The target is a cupin type-2 domain-containing protein from an unclassified member of Candidatus Bathyarchaeota. The site combines a strand and loop near its N-terminus, a histidine-bearing loop and a helical stretch near its C-terminus.

Target sequence: MEIIEYLDQPKFEFVSDVLGRVLINGKNMTFFIVEIPFGKNVPLHSHPHEQMGICLAGEAEFSNGIEKKIVRKGMVYRFEPNEKHEVRTINTDSSIFLDVFSPPRSEYIAMQKRFESVNH

The binder is a nanobody that starts as: QVQLAESGGGLVQPGGSLRLSCSASGGIDENYIVGWYRQAPGKQRELVASIFLSSSGTTNYADSVKGRFTISRDNVEKRVYLEMNNLKPEDTAVYYCNAINMTGEYWGQGTQVTVSS

Computed backbone of the complex, before any changes:
């Protein structure tokens, strides 16, 4: 059993001007939290991992390159494997998302470990 | 696809200095962390230093190199440098350039650094 306080997890910059935290990294999935400041975005990208998530705060425009939707606190979403997506904070000072990936996001784990490995 | 090429390795005496260069091409941008790893014979590859290419320019160093090594970048020429000063025999290793972002990780082929009298 693993129990953590998410605010105690170290932040790292995984996209320019956007900070994230790996919360729990399990055998089959990764829990990741991201805060996107006003006017900033996670740019259009894709990955083989299935992604599900929830907006915990604020408001953002989600796009898959074909359609755009407004996502706000309490709304949940899913991206299929390799589905393109972009998220941009609008109207609020920031937006906060909990994302769950399956299989685990090795890139995020590696980026976080680089921050940790150079700090005692 | 990102491609990395290292240069600047060689043989140097203890206390000497070297400057490694990593040339990056193929879509590298401000969303990448670029770093130097090293691997000595019979040892695991270890992080030496890293720099984020974003405007933050955040750097990190392994304790074993703090105060002796400096990582820097030239975003116009798409190069990352490792200035290595006061080199010691234990710094002898193959040094690899690495680039990572949220979608991929890339490695160079490595450059040998040998610190010996």
């Amino acid at each position: 059993m693993e129990i953590i306080e998410y605010l105690d997890q170290p932040k790292f910059e995984f996209v320019s001007d956007v900070l994230g935290r790996v919360l729990i990294n399990g055998k089959n999935m990764t829990f990741f939290i991201v805060e996107i400041p006003f006017g900033k975005n996670v740019p259009l990208h894709s990955h083989p991992h299935e992604q599900m998530g929830i907006c915990l705060a604020g408001e953002a425009e989600f796009s898959n390159g074909i359609e755009k939707k407004i996502v706000r606190k309490g709304m949940v979403y899913r991206f299929e494997p390799n589905e393109k997506h972009e998220v941009r904070t609008i109207n609020t000072d920031s937006s906060i998302f909990l994302d769950v990936f399956s299989p685990p996001r090795s890139e995020y784990i590696a980026m976080q470990k680089r921050f940790e490995s150079v700090n005692h | 696809q990102v491609q990395l090429a290292e240069s600047g390795g060689g043989l140097v005496q203890p206390g000497g200095s070297l400057r490694l260069s990593c040339s990056a091409s193929g879509g590298i941008d401000e969303n990448y962390i670029v770093g130097w790893y090293r691997q000595a014979p019979g040892k695991q590859r270890e992080l030496v230093a890293s720099i984020f290419l974003s405007s933050s320019g955040t750097t990190n160093y392994a304790d074993s190199v703090k105060g002796r090594f400096t990582i820097s970048r030239d975003n116009v020429e798409k190069r990352v440098y490792l200035e290595m000063n006061n080199l010691k025999p234990e710094d002898t290793a193959v040094y690899y350039c690495n680039a990572i972002n949220m979608t991929g990780e890339y490695w160079g082929q490595g450059t040998q650094v040998t610190v010996s009298s």

All structures and outcomes described here are predicted by a model, and none is measured experimentally. Numbering runs sequentially along each chain, without an antibody scheme. Every substitution is made in the binder, on the best design so far, called the incumbent.

## Round 1: Positions 33 and 100

Ile33Asn replaces a CDR1 residue that grazes target Glu13, Met111 and Arg114, and Ile100Met replaces a CDR3 residue packed against the latter two. The variant is predicted to bind better and becomes the incumbent. Asn33 hydrogen-bonds to target Arg114, while Met100 keeps the packing. Binder Ser55 gains a hydrogen bond to target Asp17, although binder Glu105 loses its salt bridge to the arginine. An amide plausibly suits that arginine, but neither substitution is tested alone.

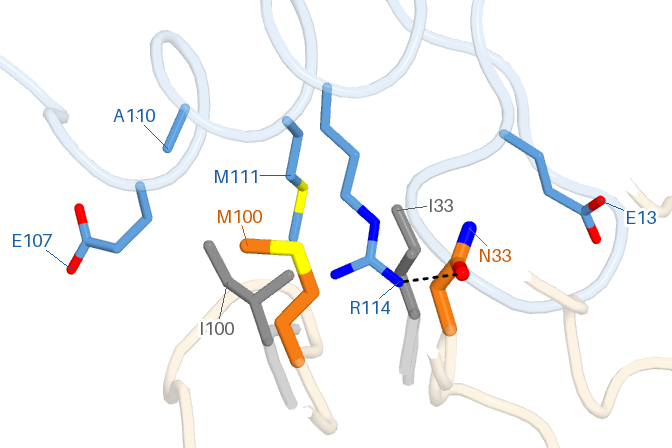
Ile33Asn and Ile100Met, with old side chains in gray and new ones in orange, near target Glu13, Met111 and Arg114 in blue. Only one of the repeated predictions is pictured each time, with dashes for its possible hydrogen bonds; the description keeps to bonds found in a majority of the models.

## Round 2: Positions 31 and 33

Asn31Asp and Asn33Ile exchange the CDR1 amides that hydrogen-bond to the target's Ser16 backbone and Arg114, respectively. By the model, binding becomes far less likely, and no reliable pose emerges. Losing a polar anchor on each side of the site may be responsible.

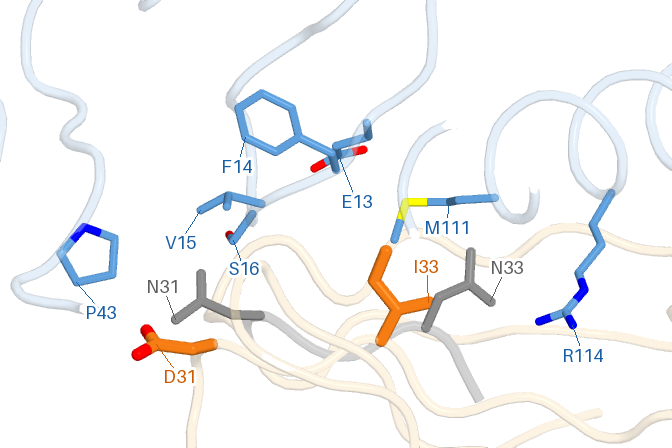
Asn31Asp and Asn33Ile beside target Ser16, Met111 and Arg114.

## Round 3: Positions 54 and 56

Ser54Asn and Ser56Arg enlarge two CDR2 serines that hydrogen-bond to target Glu13, with Ser54 also resting against target Ser16. The pair is predicted to bind worse. Asn54 hydrogen-bonds to both of those residues, and Arg56 forms salt bridges with target Glu13 and Asp17. However, binder Ser55 loses its bond to target Asp17, and binder Phe52 trades target Phe14 for Ser16. Disturbing these neighbors may outweigh the charge pairing.

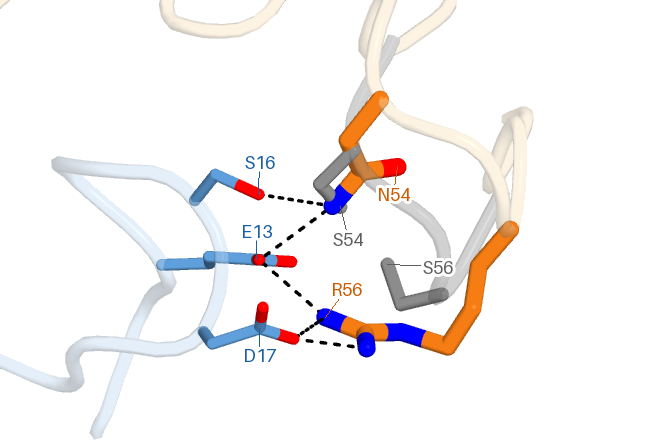
Ser54Asn and Ser56Arg with target Glu13, Ser16 and Asp17.

## Round 4: Positions 33 and 52

Asn33Ile removes an amide bonded to target Arg114, and Phe52Gly removes a CDR2 ring lying against target Glu13, Phe14 and Val15. The model rates this variant less likely to bind. The pose shifts: Ile33 meets target Met111 and Phe115, Gly52 only brushes the latter, and binder Leu47 and Ser54 lose contacts. A flexible glycine may let CDR2 slip just as the bond to the arginine disappears.

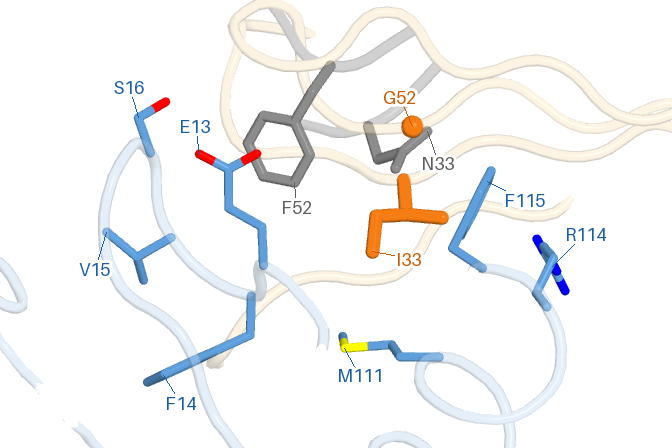
Asn33Ile and Phe52Gly near target Glu13, Phe14, Arg114 and Phe115.

## Round 5: Positions 52 and 101

Phe52Asp puts an acid in place of the ring on the target strand, while Asn101Thr alters a CDR3 residue that skims target Met111. Predicted binding is far worse, with no dependable pose. Repulsion between the new aspartate and target Glu13 is one possible cause.

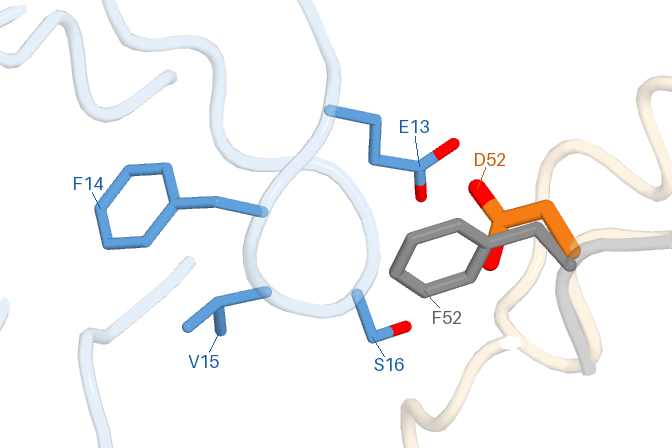
Phe52Asp, overlaid on the incumbent's pose, near target Glu13 through Ser16.

## Round 6: Positions 35 and 98

Gly35His adds a ring to CDR1 at the edge of target Arg114, and Asn98Asp changes a CDR3 amide hydrogen-bonded to it. The result is far less likely to bind, by the model, which cannot place it with confidence. Aspartate could in principle pair with arginine, so crowding by histidine is a reasonable, unproven suspect.

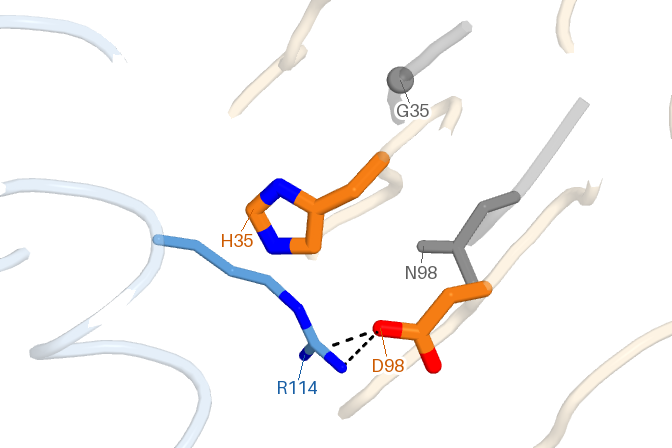
Gly35His and Asn98Asp around target Arg114.

## Round 7: Positions 34 and 100

Val34Met lengthens a CDR1 residue in marginal contact with target Arg114. Met100Ile restores the starting residue where methionine lies against target Met111 and Arg114. This design is predicted to bind worse. Met34 makes no consistent target contact, Ile100 touches target Glu107, Ala110, Met111 and Arg114, and binder Ser55 loses its bond to target Asp17. The broader packing does not explain the decline, which could stem from either substitution.

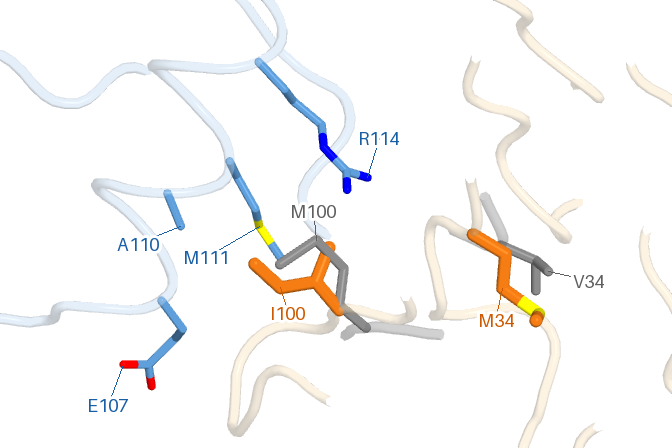
Val34Met and Met100Ile with target Glu107, Ala110, Met111 and Arg114.

## Round 8: Positions 52 and 53

Phe52Val shrinks the side chain covering target Glu13, Phe14 and Val15, and Leu53Pro replaces a neighbor with no lasting target contact. The variant is predicted to bind far better and takes over as incumbent. Val52 only grazes target Glu13, while Pro53 nestles against target Glu13, Val15 and Ser16. Binder Ser54 loses its contacts, but Ser55 settles against target Ser16 and Asp17, adding a backbone hydrogen bond to the former. Proline may stiffen CDR2 into a matching shape, with valine making room, though their contributions cannot be separated.

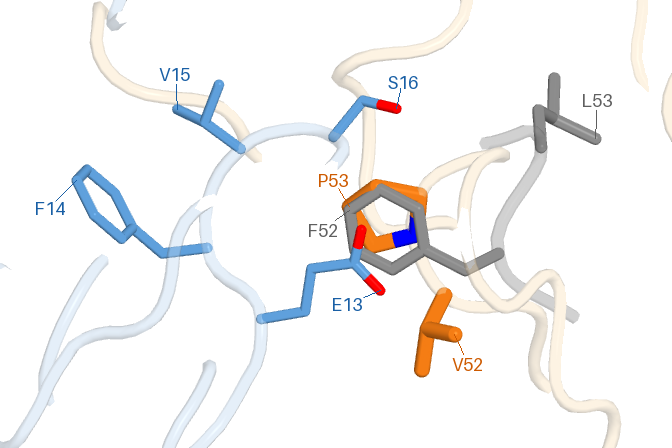
Phe52Val and Leu53Pro along target Glu13 through Ser16.

## Round 9: Positions 35 and 101

Gly35Asn adds an amide near target Arg114, and Asn101Arg replaces a residue lightly touching target Glu107, Tyr108 and Met111. The model finds binding far less likely and gives no trustworthy pose. Either larger side chain might lack room.

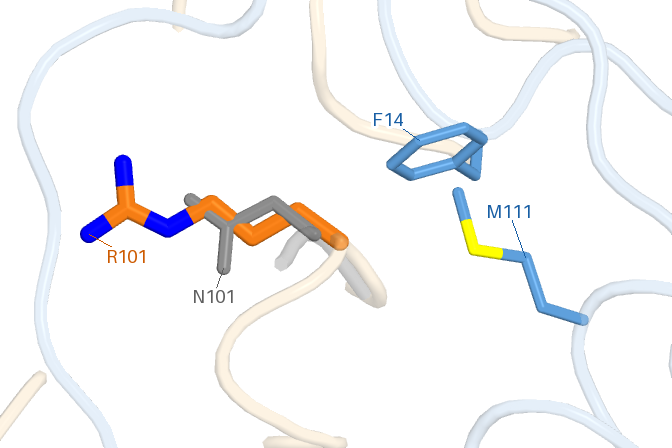
Asn101Arg with target Phe14 and Met111.

## Round 10: Positions 34 and 104

Val34Ile in CDR1 and Gly104Arg in CDR3 change residues that scarcely reach target Arg114 and Glu107, respectively. Together they are predicted to bind far worse. With no credible pose, contacts offer no explanation, although CDR3 may depend on glycine's backbone freedom.

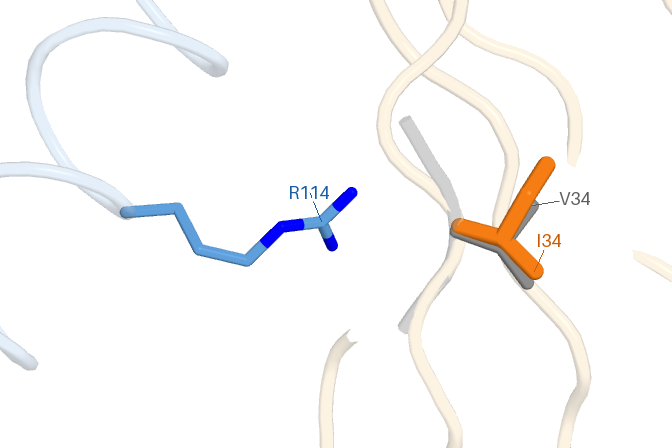
Val34Ile, overlaid on the incumbent's pose, near target Arg114.

## Round 11: Positions 31 and 55

Asn31Val replaces the amide bonded to the target's Ser16 backbone, and Ser55Gln lengthens the serine bonded to target Ser16 and Asp17. Binding is far less likely, by the model, and the pose is uncertain. Valine's side chain cannot hydrogen-bond, and glutamine may be too long for this close approach.

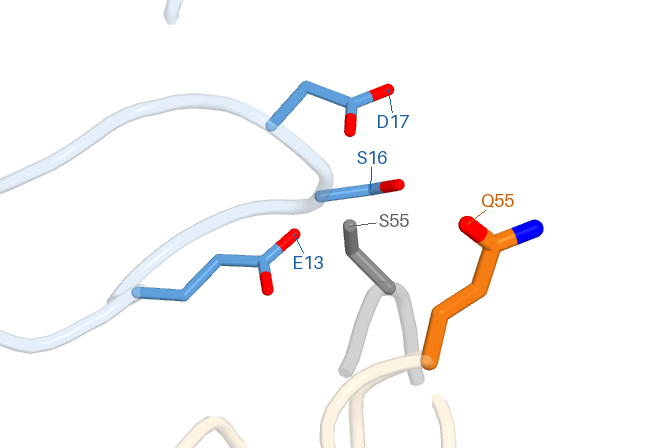
Ser55Gln beside target Glu13, Ser16 and Asp17.

## Round 12: Positions 35 and 101

Gly35Arg introduces a positive charge where glycine borders target Arg114. Asn101Asp introduces a negative one where asparagine brushes target Glu107, Tyr108 and Met111. The prediction is far worse binding, without a settled pose. Like charges may repel, but histidine and asparagine at 35 also accompany steep declines, so limited space is the more general inference.

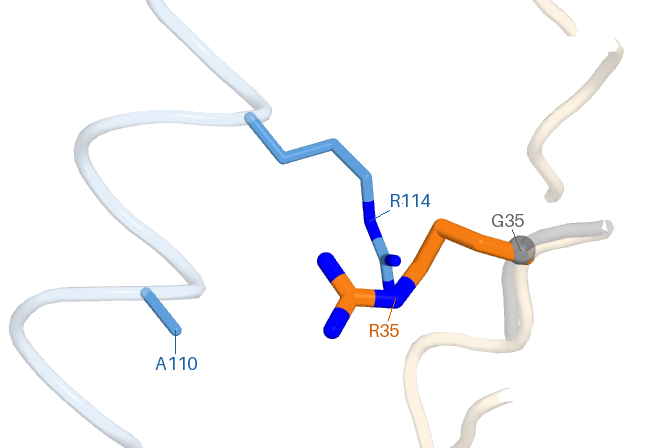
Gly35Arg, overlaid on the incumbent's pose, near target Ala110 and Arg114.

## Round 13: Positions 50 and 105

Ser50Tyr enlarges a CDR2 residue that skims target Arg114 and Val118, while Glu105Gln neutralizes a CDR3 residue resting on target Glu107. The variant is predicted to bind far worse. Tyr50 packs against target Arg114 and Val118 and bonds to the arginine's backbone, whereas Gln105 makes only faint contact. Binder Asn33 loses its backbone bond to that arginine and Leu47 loses its packing there, suggesting that tyrosine displaces better partners.

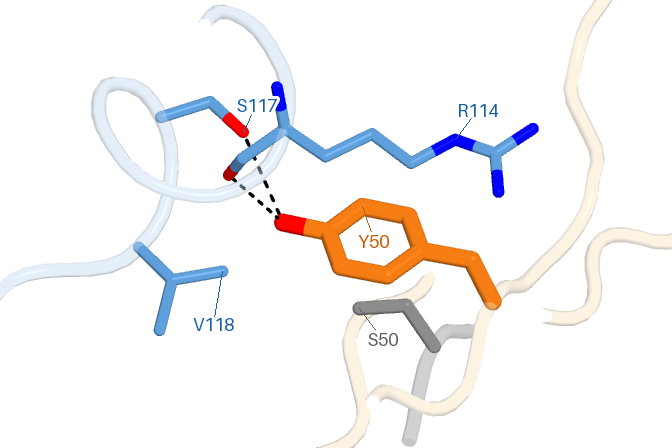
Ser50Tyr with target Arg114, Ser117 and Val118.

## Round 14: Positions 33 and 100

Asn33Ile replaces a residue holding target Arg114 through both side chain and backbone. Met100Phe puts a ring where methionine meets target Ala110 and Met111. By the model, this design is far less likely to bind. Ile33 contacts target Phe14 and Phe115, and Phe100 reaches target Phe12, Phe14, Glu107, Tyr108 and Met111. The added packing apparently cannot repay the hydrogen bonds lost from position 33, and from binder Asn31 and Ser55 to target Ser16.

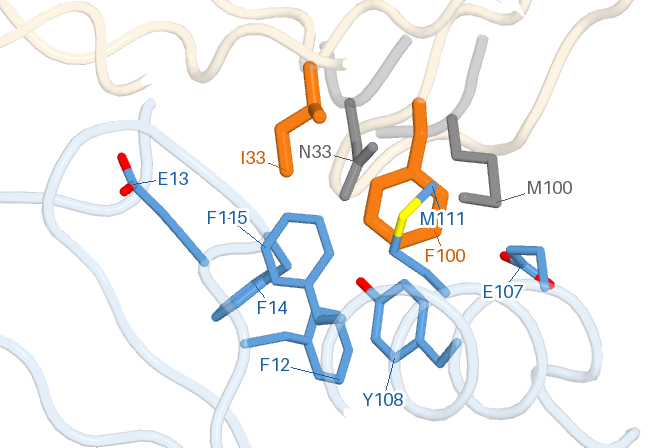
Asn33Ile and Met100Phe among target Phe12, Phe14, Tyr108, Met111 and Phe115.

## Round 15: Positions 50 and 53

Ser50Ala trims the serine bordering target Arg114 and Val118, and Pro53Phe replaces the proline seated on target Glu13, Val15 and Ser16. Predicted binding is far worse. Ala50 touches target Arg114 and Phe53 covers target Glu13 through Val15, but binder Asn31 and Ser55 again lose their bonds to target Ser16. The larger ring may hold both binder loops away from it.

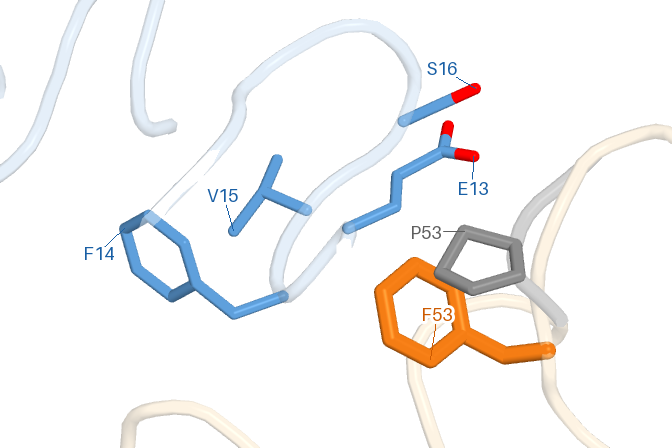
Pro53Phe along target Glu13 through Ser16.

## Round 16: Positions 104 and 105

Gly104His and Glu105Trp bring rings into CDR3, where glycine grazes target Glu107 and glutamate rests against it. The model judges binding far less likely and finds no convincing pose. The bulk, or the loss of glycine, may distort the loop.

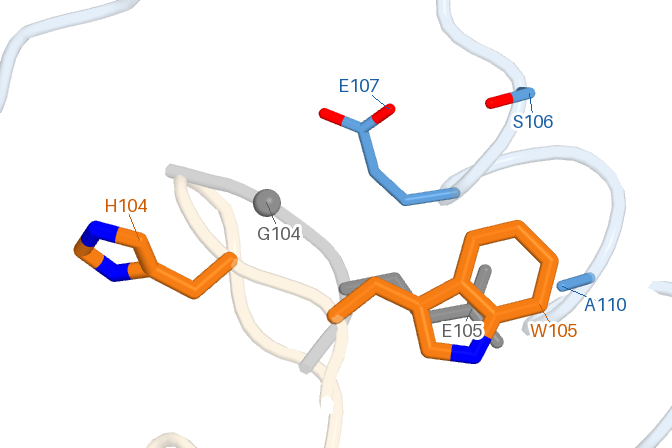
Gly104His and Glu105Trp near target Ser106, Glu107 and Ala110.

## What the predictions favor

The best design is the round 8 incumbent, carrying Ile33Asn, Phe52Val, Leu53Pro and Ile100Met. It is predicted to bind far better than the start, with a confidently modelled interface.

Final sequence: QVQLAESGGGLVQPGGSLRLSCSASGGIDENYNVGWYRQAPGKQRELVASIVPSSSGTTNYADSVKGRFTISRDNVEKRVYLEMNNLKPEDTAVYYCNAMNMTGEYWGQGTQVTVSS

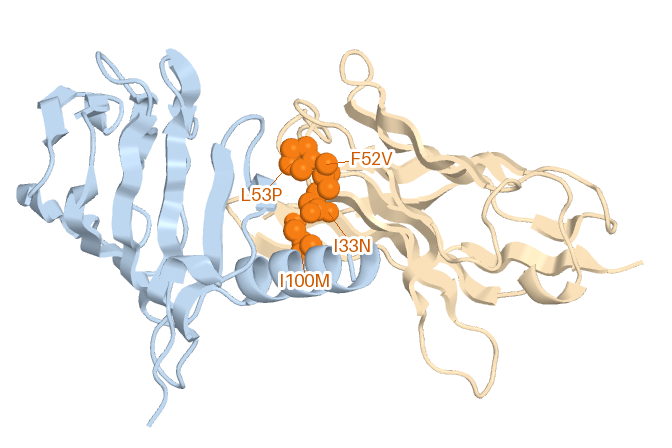
The final complex, with the target in pale blue, the binder in pale orange and side chains that differ from the start as orange spheres.

The predictions favor two polar anchors. At target Arg114, binder Asn33, Tyr37 and Asn98 supply neutral hydrogen-bonding groups, with Leu47 packed alongside. At target Glu13, Ser16 and Asp17, the preference is for short polar side chains, namely binder Asn31, Ser55 and Ser56, beside a compact Val52 and Pro53 pair.

Flexible hydrophobic side chains complete the modelled fit. Binder Met100 lies on target Ala110 and Met111, while binder Met102, never varied, contacts target Val15, Pro43 and His45 and bonds through its backbone to target Arg105. Binder Asn60 and Glu105 rest on target Val118 and Glu107, respectively.

The predictions disfavor replacing binder Gly35 or Gly104, returning to isoleucine at 33, or placing aromatic rings at 50, 53 or 100. All substitutions come in pairs, so these single-position preferences are inferences. The recurring lesson is that extra packing fares poorly in the model when it costs hydrogen bonds to target Ser16, Asp17 or Arg114.